# Designing a minibinder against a thioredoxin family protein

The target is a thioredoxin family protein from Lentisphaerota, and the sequence shown may be a single domain of it. The binder is a helical miniprotein of 92 residues.

Target: MFKKRSSLLLVALLLLGLASSYAQEANNAIPRSGSTTPEGWYDDYDVAMKAAETQNRNVYALFTGSDWCGWCIKLKAEVLEKKEFKDYAKDKLILLYIDLPRKVQLSDEMQAKNRALLQKYGVSGFPTTLLLDAKGKELQKINSFADNLYDQLDKAIK

Starting binder: MSEEELEERMLELVRELRRRHPGVIIGFPGMAEQSLRFFVEHYEELEEERGGRPLTEEEAEELFESWFGVPPSIDREIYERVMRLRDELERQ

Predicted structure:
């Protein structure tokens, strides 16, 4: 019997969008041009790859539908906004945000670049998280909901 | 349909989702089961908001993509199987 398990909380979480208070403290220096991009994330592929090369880090690339995709919204709230993820990424990752929103309008240039990245990496669904090297080579697809996420990342980082 | 029959159809669907879409969220352990549950629950909530009217095809396709991570255009067969299962659950 599934009919009586409705949850207004799930609907409210999907509709309201969540502002992250945790993202405000450390990363104002990272350039971001998209209005949907969280603090601490790059949203330009070439800038992210240059930062990855300069800092000798891998890139955690998130393909997301930030304002329509239920799993994407849950990933942000349950993983990406958590202190554990932010602390891990601060020392070890370049974070790249590749968003295809439906309710917020990105610039035509950003939208075209993000769609081209879908094609480049063969991404057919959301969310998709990839670990890339600084040359843009896909190293591994990441299960970012896994209980062992950080072990997964530690093994995948070159 | 009995609870056992429902569970078997759901497990078969979950296995197929994982096999067809490795690397998308539903291809990871446990995620396709949760996708189906959230899809069915959210569909019911939206129907209630509309006074019991079914979602349009466009609305159902958007909801499917929201919880399965792939648009129906990439896997029409799976979308149709999910919709048939949801319709049977509502008739119970």
């Amino acid at each position: 019997m599934f009919k009586k398990r409705s949850s207004l909380l799930l609907v409210a979480l999907l509709l309201l969008g969540l502002a992250s208070s945790y993202a405000q403290e450390a990363n104002n220096a990272i350039p971001r041009s998209g209005s949907t991009t969280p603090e601490g994330w790059y949203d330009d592929y070439d800038v992210a790859m240059k930062a990855a090369e300069t800092q000798n880090r891998n890139v955690y690339a998130l393909f997301t539908g930030s304002d329509w995709c239920g799993w994407c919204i849950k990933l942000k709230a349950e993983v990406l906004e958590k202190k554990e993820f932010k602390d891990y990424a601060k020392d070890k990752l370049i974070l790249l945000y590749i968003d295809l929103p439906r309710k917020v309008q990105l610039s035509d240039e950003m939208q075209a670049k993000n769609r081209a990245l879908l094609q480049k990496y063969g991404v057919s669904g959301f969310p998709t998280t990839l670990l890339l090297d600084a040359k843009g080579k896909e190293l591994q697809k990441i299960n970012s909901f896994a209980d062992n996420l950080y072990d997964q990342l530690d093994k995948a980082i070159k | 349909m009995s609870e056992e029959e429902l569970e078997e159809r759901m497990l078969e669907l979950v296995r197929e989702l994982r096999r067809r879409h490795p690397g998308v969220i539903i291809g990871f352990p446990g995620m396709a089961e949760q996708s189906l549950r959230f899809f069915v629950e959210h569909y019911e909530e939206l129907e209630e908001e509309r006074g019991g009217r079914p979602l349009t095809e466009e609305e159902a396709e958007e909801l499917f993509e929201s919880w399965f991570g792939v648009p129906p255009s990439i896997d029409r067969e799976i979308y149709e199987r999910v919709m048939r299962l949801r319709d049977e659950l509502e008739r119970q």

The site centers on the target's Trp68, Gly70, Trp71 and Lys74, flanked by Arg102, the loop from Ser124 to Pro127, and the stretch from Ile142 to Phe145. The binder meets it with its second and third helices and two loops.

All structures here are computer models, and all effects on binding are computed from them, not measured. Each round makes substitutions in the template, the best design so far. These come in pairs, so their separate effects are often uncertain.

## The backbone contact at Phe126

Round 1 combines G69I and E90A. Binder Gly69, in a loop, forms a backbone hydrogen bond with target Phe126, while Glu90 in helix 4 has no steady contact. This form of the binder is predicted to grip the target far less tightly, and the template stays.

No reliable bound structure emerges. A branched side chain may crowd the close backbone approach that glycine allows, though E90A could also contribute.

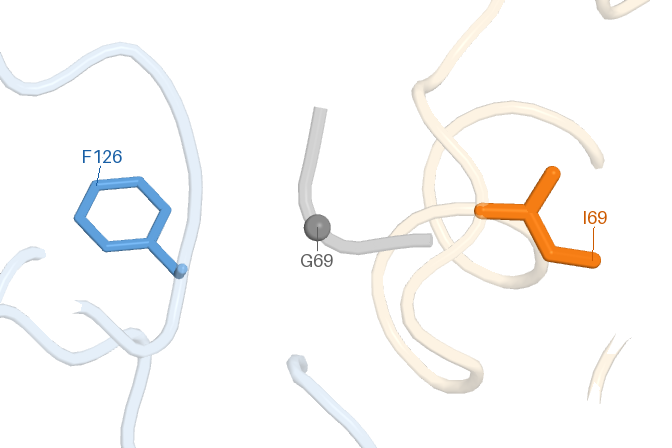
G69I, laid onto the template's pose near target Phe126, with the old side chain gray, the new one orange and target residues blue. The close-ups each come from a single predicted structure, whose polar contacts are dashed; a bond that most other predictions lack is treated as absent in the text.

## The loop after helix 1

Round 2 makes I25Q and R86Y. The binder's Ile25 packs against target Trp71, Pro127 and Phe145; Arg86 in helix 4 has no steady contact. Scored against the template, the variant is predicted to bind far better, and it becomes the new template.

Gln25 still rests on Phe145, but its side chain hydrogen-bonds to target Thr129 and the backbone of Ile142 and Ser144, while its own backbone pairs with that of Pro127. Binder Pro22, Gly23 and Ile26 gain contacts with target Lys141, Thr128 and Trp71, respectively. Glutamine probably satisfies polar groups that isoleucine cannot, although an indirect effect of Tyr86, which makes no steady contact, remains possible.

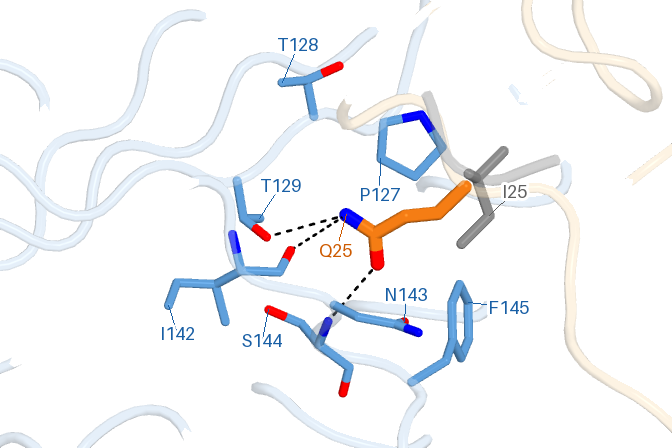
I25Q among target Pro127, Thr129, Ile142, Ser144 and Phe145.

Round 3 pairs I26V with R53E. Binder Ile26 packs on target Trp71, and Arg53, in another loop, has no steady contact. The predicted outcome is a large loss of binding, so the template stands.

Neither new residue holds a contact. The binder shifts, and its His21, Pro22 and Gly23 release target Ser124, Lys141 and Thr128. This loosening may explain the loss, but either substitution could cause it.

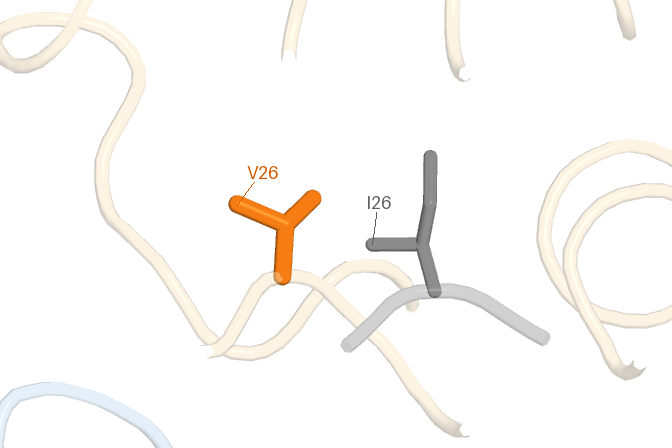
I26V, with the old binder laid onto the new pose and no target residue close enough to draw.

Round 4 tries I26V with I74E, changing the binder's contact with target Trp71 and a loop isoleucine that packs on target Ser124. Introducing the pair lowers predicted affinity, and neither is kept.

The binder adopts a different pose, with Val26 against target Trp68 and Trp71 and Glu74 making no steady contact. A charged side chain may prefer water to the surface that isoleucine covers.

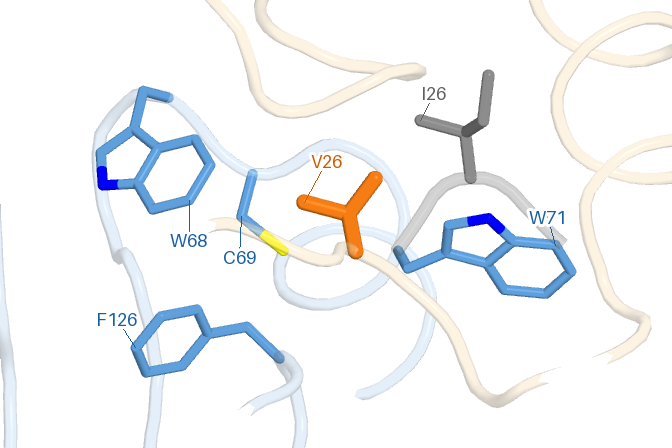
I26V near target Trp68 and Trp71, with the old binder laid onto the new pose.

Round 5 makes F28Q and E62Q. Binder Phe28 packs on target Phe145, and Glu62 in helix 3 just grazes target Arg102. The variant's predicted affinity comes out behind that of the template, which is retained.

Gln28 hydrogen-bonds to target Thr129 and the backbone of Pro127, Ser144 and Phe145, and Gln62 still grazes Arg102. However, the binder shifts and loses its contacts at positions 21 to 23. The new hydrogen bonds apparently do not repay what is given up.

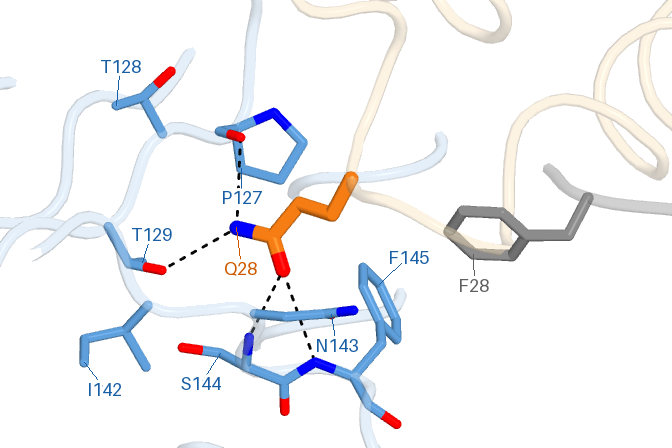
F28Q near target Pro127, Thr129, Ser144 and Phe145, with the old binder laid onto the new pose.

## Around Trp68, Gly70 and Trp71

Round 6 combines S35V and S66Q. Binder Ser35 in helix 2 hydrogen-bonds to target Trp71, and Ser66 in helix 3 to the backbone of target Trp68 and Gly70. Against the template, the variant loses heavily on predicted affinity and is set aside.

The model yields no dependable placement. Valine lacks a hydroxyl and glutamine is much longer than serine, so either could disrupt these short-range bonds.

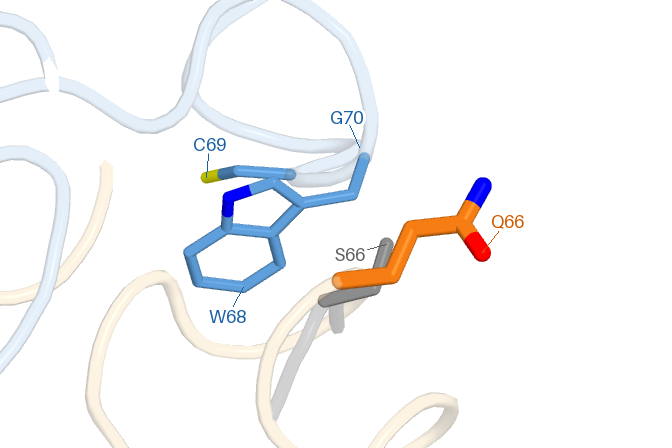
S66Q, laid onto the template's pose beside target Trp68, Cys69 and Gly70.

Round 7 makes F28W and W67L. Binder Phe28 rests on target Phe145, while Trp67 in helix 3 packs against target Gly70, Trp71 and Lys74. This form is expected to grip far less tightly, leaving the template unchanged.

Its position on the target is uncertain. Leucine may cover too little surface at 67, or tryptophan may be too bulky at 28.

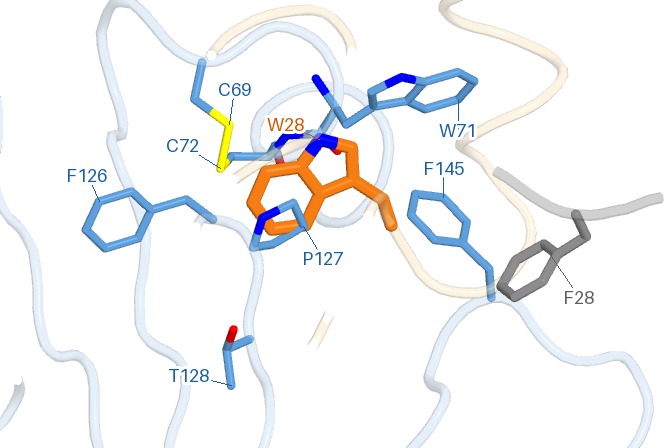
F28W, laid onto the template's pose near target Trp71, Pro127 and Phe145.

Round 8 pairs E62D with S66F, altering the binder's glancing contact with target Arg102 and its serine bonded to the Trp68 and Gly70 backbone. The variant's computed binding is judged worse than the template's, and it is dropped.

In a different pose, Asp62 has no steady contact and Phe66 packs on target Trp68, Gly70 and Ile73. The backbone bond to Gly70 survives, but the added packing seems not to replace the hydroxyl's bonds.

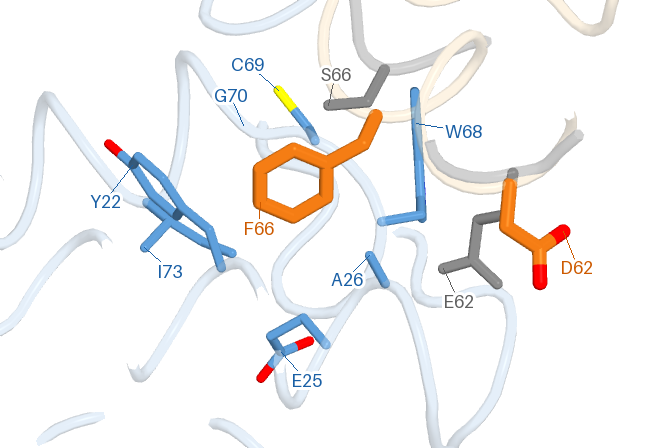
S66F and E62D near target Trp68, Gly70 and Ile73, with the old binder laid onto the new pose.

Round 9 makes E65Y and V70N. Binder Glu65 in helix 3 packs on target Trp68 and forms a salt bridge with Arg102; loop residue Val70 only brushes target Ser124 and Gly125. The predicted outcome is a large loss of binding, and the template stays.

No trustworthy complex is obtained. Tyrosine cannot form the salt bridge, which is a plausible cause, but Asn70 may share responsibility.

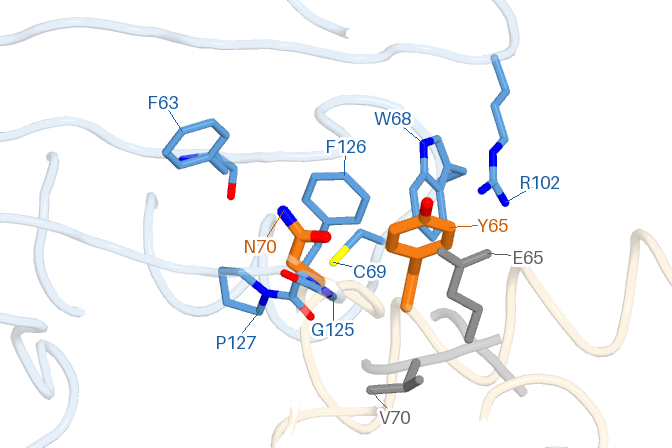
E65Y and V70N, laid onto the template's pose near target Trp68, Arg102, Gly125 and Phe126.

Round 10 joins S66M to V70N, again changing the binder's serine at target Trp68 and Gly70 and its valine near Ser124. Introducing them sharply lowers predicted affinity, so neither is carried forward.

Met66 packs on target Gly70 and keeps the backbone bond, while Asn70 holds no contact. The binder shifts and its positions 21 to 23 let go. Every larger residue tried at 66 accompanies a predicted loss, suggesting that serine's size and hydroxyl suit this spot.

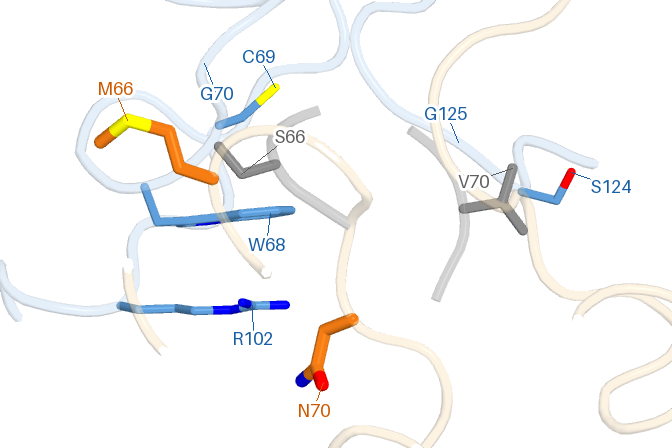
S66M and V70N near target Trp68, Gly70, Ser124 and Gly125.

## From Ser124 to Phe145

Round 11 makes H21L and G27F in the loop after helix 1. Binder His21 hydrogen-bonds to target Ser124, and Gly27 lightly touches target Trp71. Predicted affinity comes out far behind, and the template stands.

Neither new side chain finds a steady partner. Binder Pro22 leaves target Lys141, and Gln25 loses its bonds to the Pro127 and Ser144 backbone. Removing a polar anchor or replacing a flexible glycine could each distort the loop.

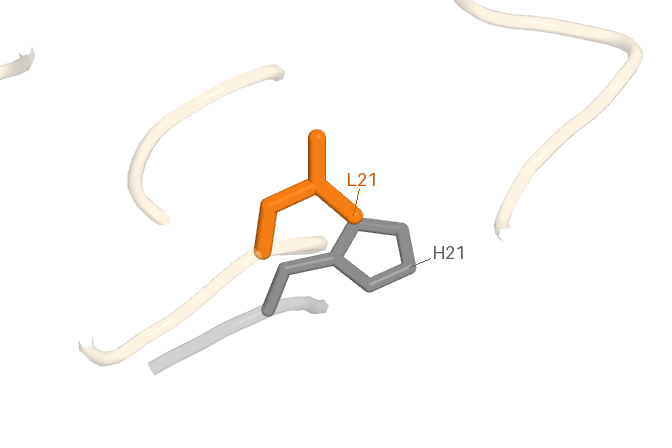
H21L, with the old binder laid onto the new pose and no target residue within drawing range.

Round 12 combines I26V and S35T. Both original binder residues meet target Trp71, Ile26 by packing and Ser35 through a hydrogen bond. Against the template, the variant loses by a wide margin on predicted affinity and is discarded.

The binder cannot be placed with confidence. Threonine keeps the hydroxyl but, like valine in round 6, branches close to the backbone, so position 35 may have little spare room.

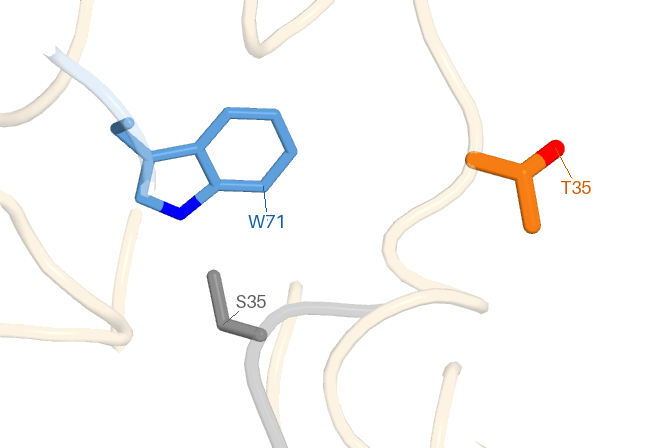
S35T, laid onto the template's pose beside target Trp71.

Round 13 pairs E8R with I26V. Binder Glu8 in helix 1 has no steady contact, and Ile26 packs on target Trp71. This form is predicted to grip the target more tightly and becomes the template.

Neither new residue makes a steady contact. Binder Gln25 trades its hydrogen bond with target Thr129 for one with Asn143 and packs on Pro127. Phe28 moves from target Phe145 to Ile142, and Gly23 releases Thr128. These exchanges do not clearly explain the gain. Since I26V accompanies predicted losses in rounds 3, 4 and 12, its effect probably depends on its partner, and Arg8 may act indirectly.

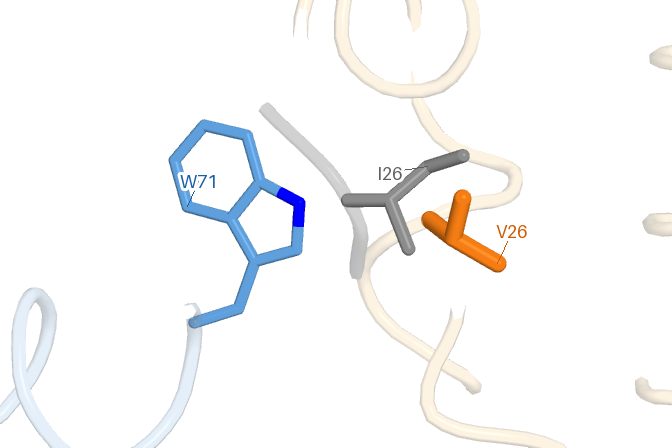
I26V near target Trp71.

Round 14 makes F28P and I74E. Binder Phe28 now packs on target Ile142 and Asn143, and Ile74 on target Ser124. Scored against the template, the variant is predicted to bind far worse and is not kept.

Pro28 settles on target Trp71, Pro127 and Phe145, while Glu74 again holds no contact. The pose shifts, detaching binder His21, Pro22 and Val24. Together with round 4, this hints that glutamate suits position 74 poorly.

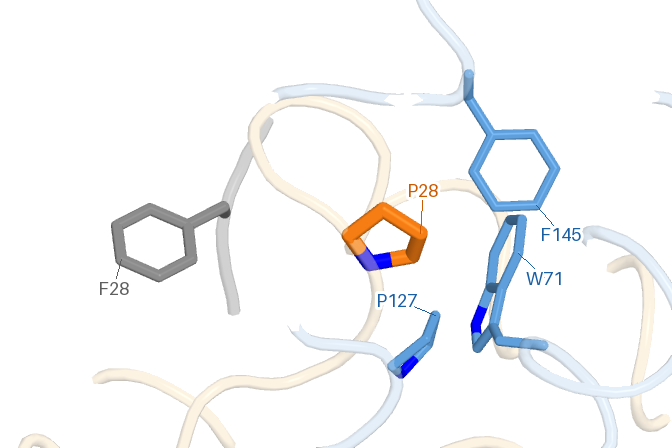
F28P near target Trp71, Pro127 and Phe145, with the old binder laid onto the new pose.

Round 15 tries F28P with H42D, replacing the binder's ring on target Ile142 and Asn143 and a helix 2 histidine with no steady contact. The predicted outcome is no real change in binding, and the template stays.

Pro28 packs on target Trp71 and Phe145, and Asp42 has no steady partner. As the pose shifts, binder Gln25 exchanges its Asn143 hydrogen bond for bonds to target Thr129 and the Pro127 backbone, while Gln34 leaves Trp71. Gains and losses appear to balance.

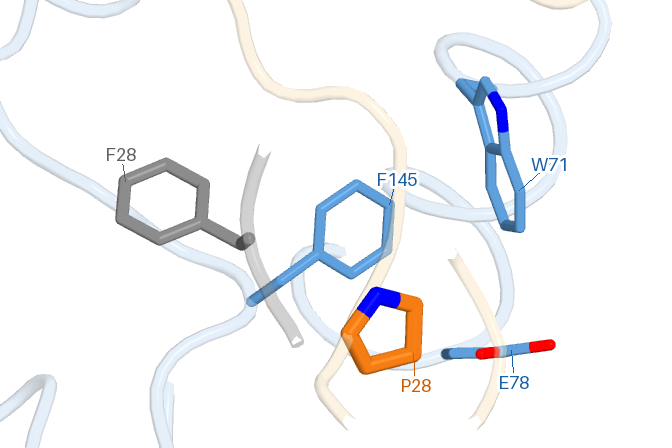
F28P near target Trp71, Glu78 and Phe145, with the old binder laid onto the new pose.

Round 16 pairs F28P with E47V. Binder Phe28 again starts on target Ile142 and Asn143, and Glu47 in helix 2 has no steady contact. Introducing the pair lowers predicted affinity, so the template is retained.

Pro28 again meets target Trp71 and Phe145, and Val47 makes no steady contact. The binder shifts, and its His21, Pro22 and Val24 detach as in round 14. Proline at 28 seems tolerable only when these loop contacts survive.

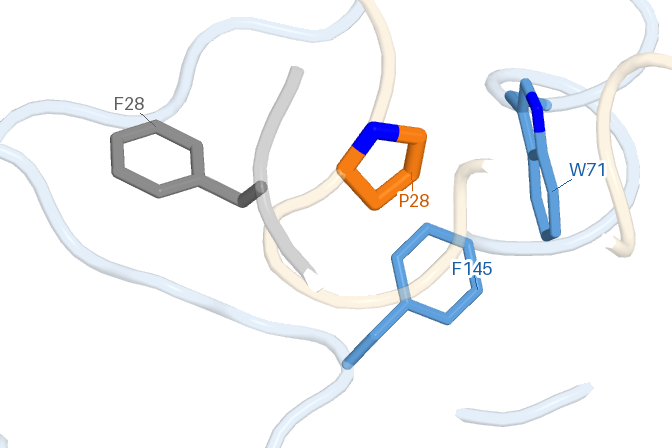
F28P near target Trp71 and Phe145, with the old binder laid onto the new pose.

## The interface as a whole

The best design is the round 13 variant, carrying E8R, I25Q, I26V and R86Y. It is predicted to bind far better than the starting binder, with a confidently modelled interface.

Final binder: MSEEELERRMLELVRELRRRHPGVQVGFPGMAEQSLRFFVEHYEELEEERGGRPLTEEEAEELFESWFGVPPSIDREIYERVMRLYDELERQ

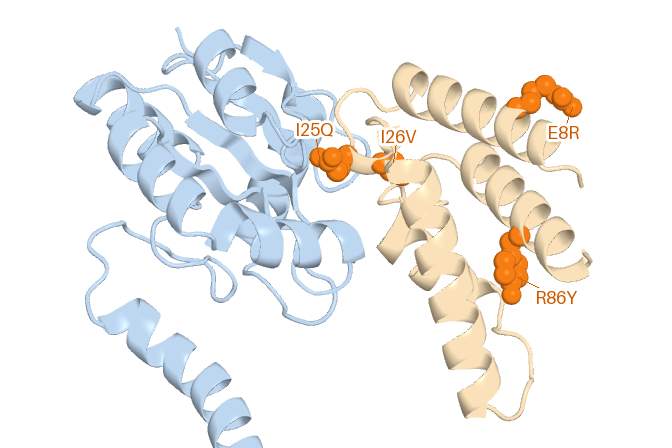
The final complex, with the target pale blue, the binder pale orange and side chains that differ from the start as orange spheres.

The predictions favor a binder that surrounds target Trp71 with Met31, Gln34, Phe38 and Trp67 and reaches it with a small hydroxyl from Ser35. Along the neighboring target surface, they favor serine at binder position 66 for the Trp68 and Gly70 backbone, an acidic residue at 65 for Arg102, glycine at 69 against Phe126, and a nonpolar residue at 74 over Ser124.

In the binder's first loop, they favor glutamine at 25, which combines packing with hydrogen bonds near target Pro127 and Asn143, and phenylalanine at 28. His21 and Pro22 are best kept against target Ser124 and Lys141. Although each preference rests on paired substitutions, the models argue against added bulk at binder positions 35, 66 and 69, a negative charge at 74, and new contacts that come at the cost of pulling the first loop off the target.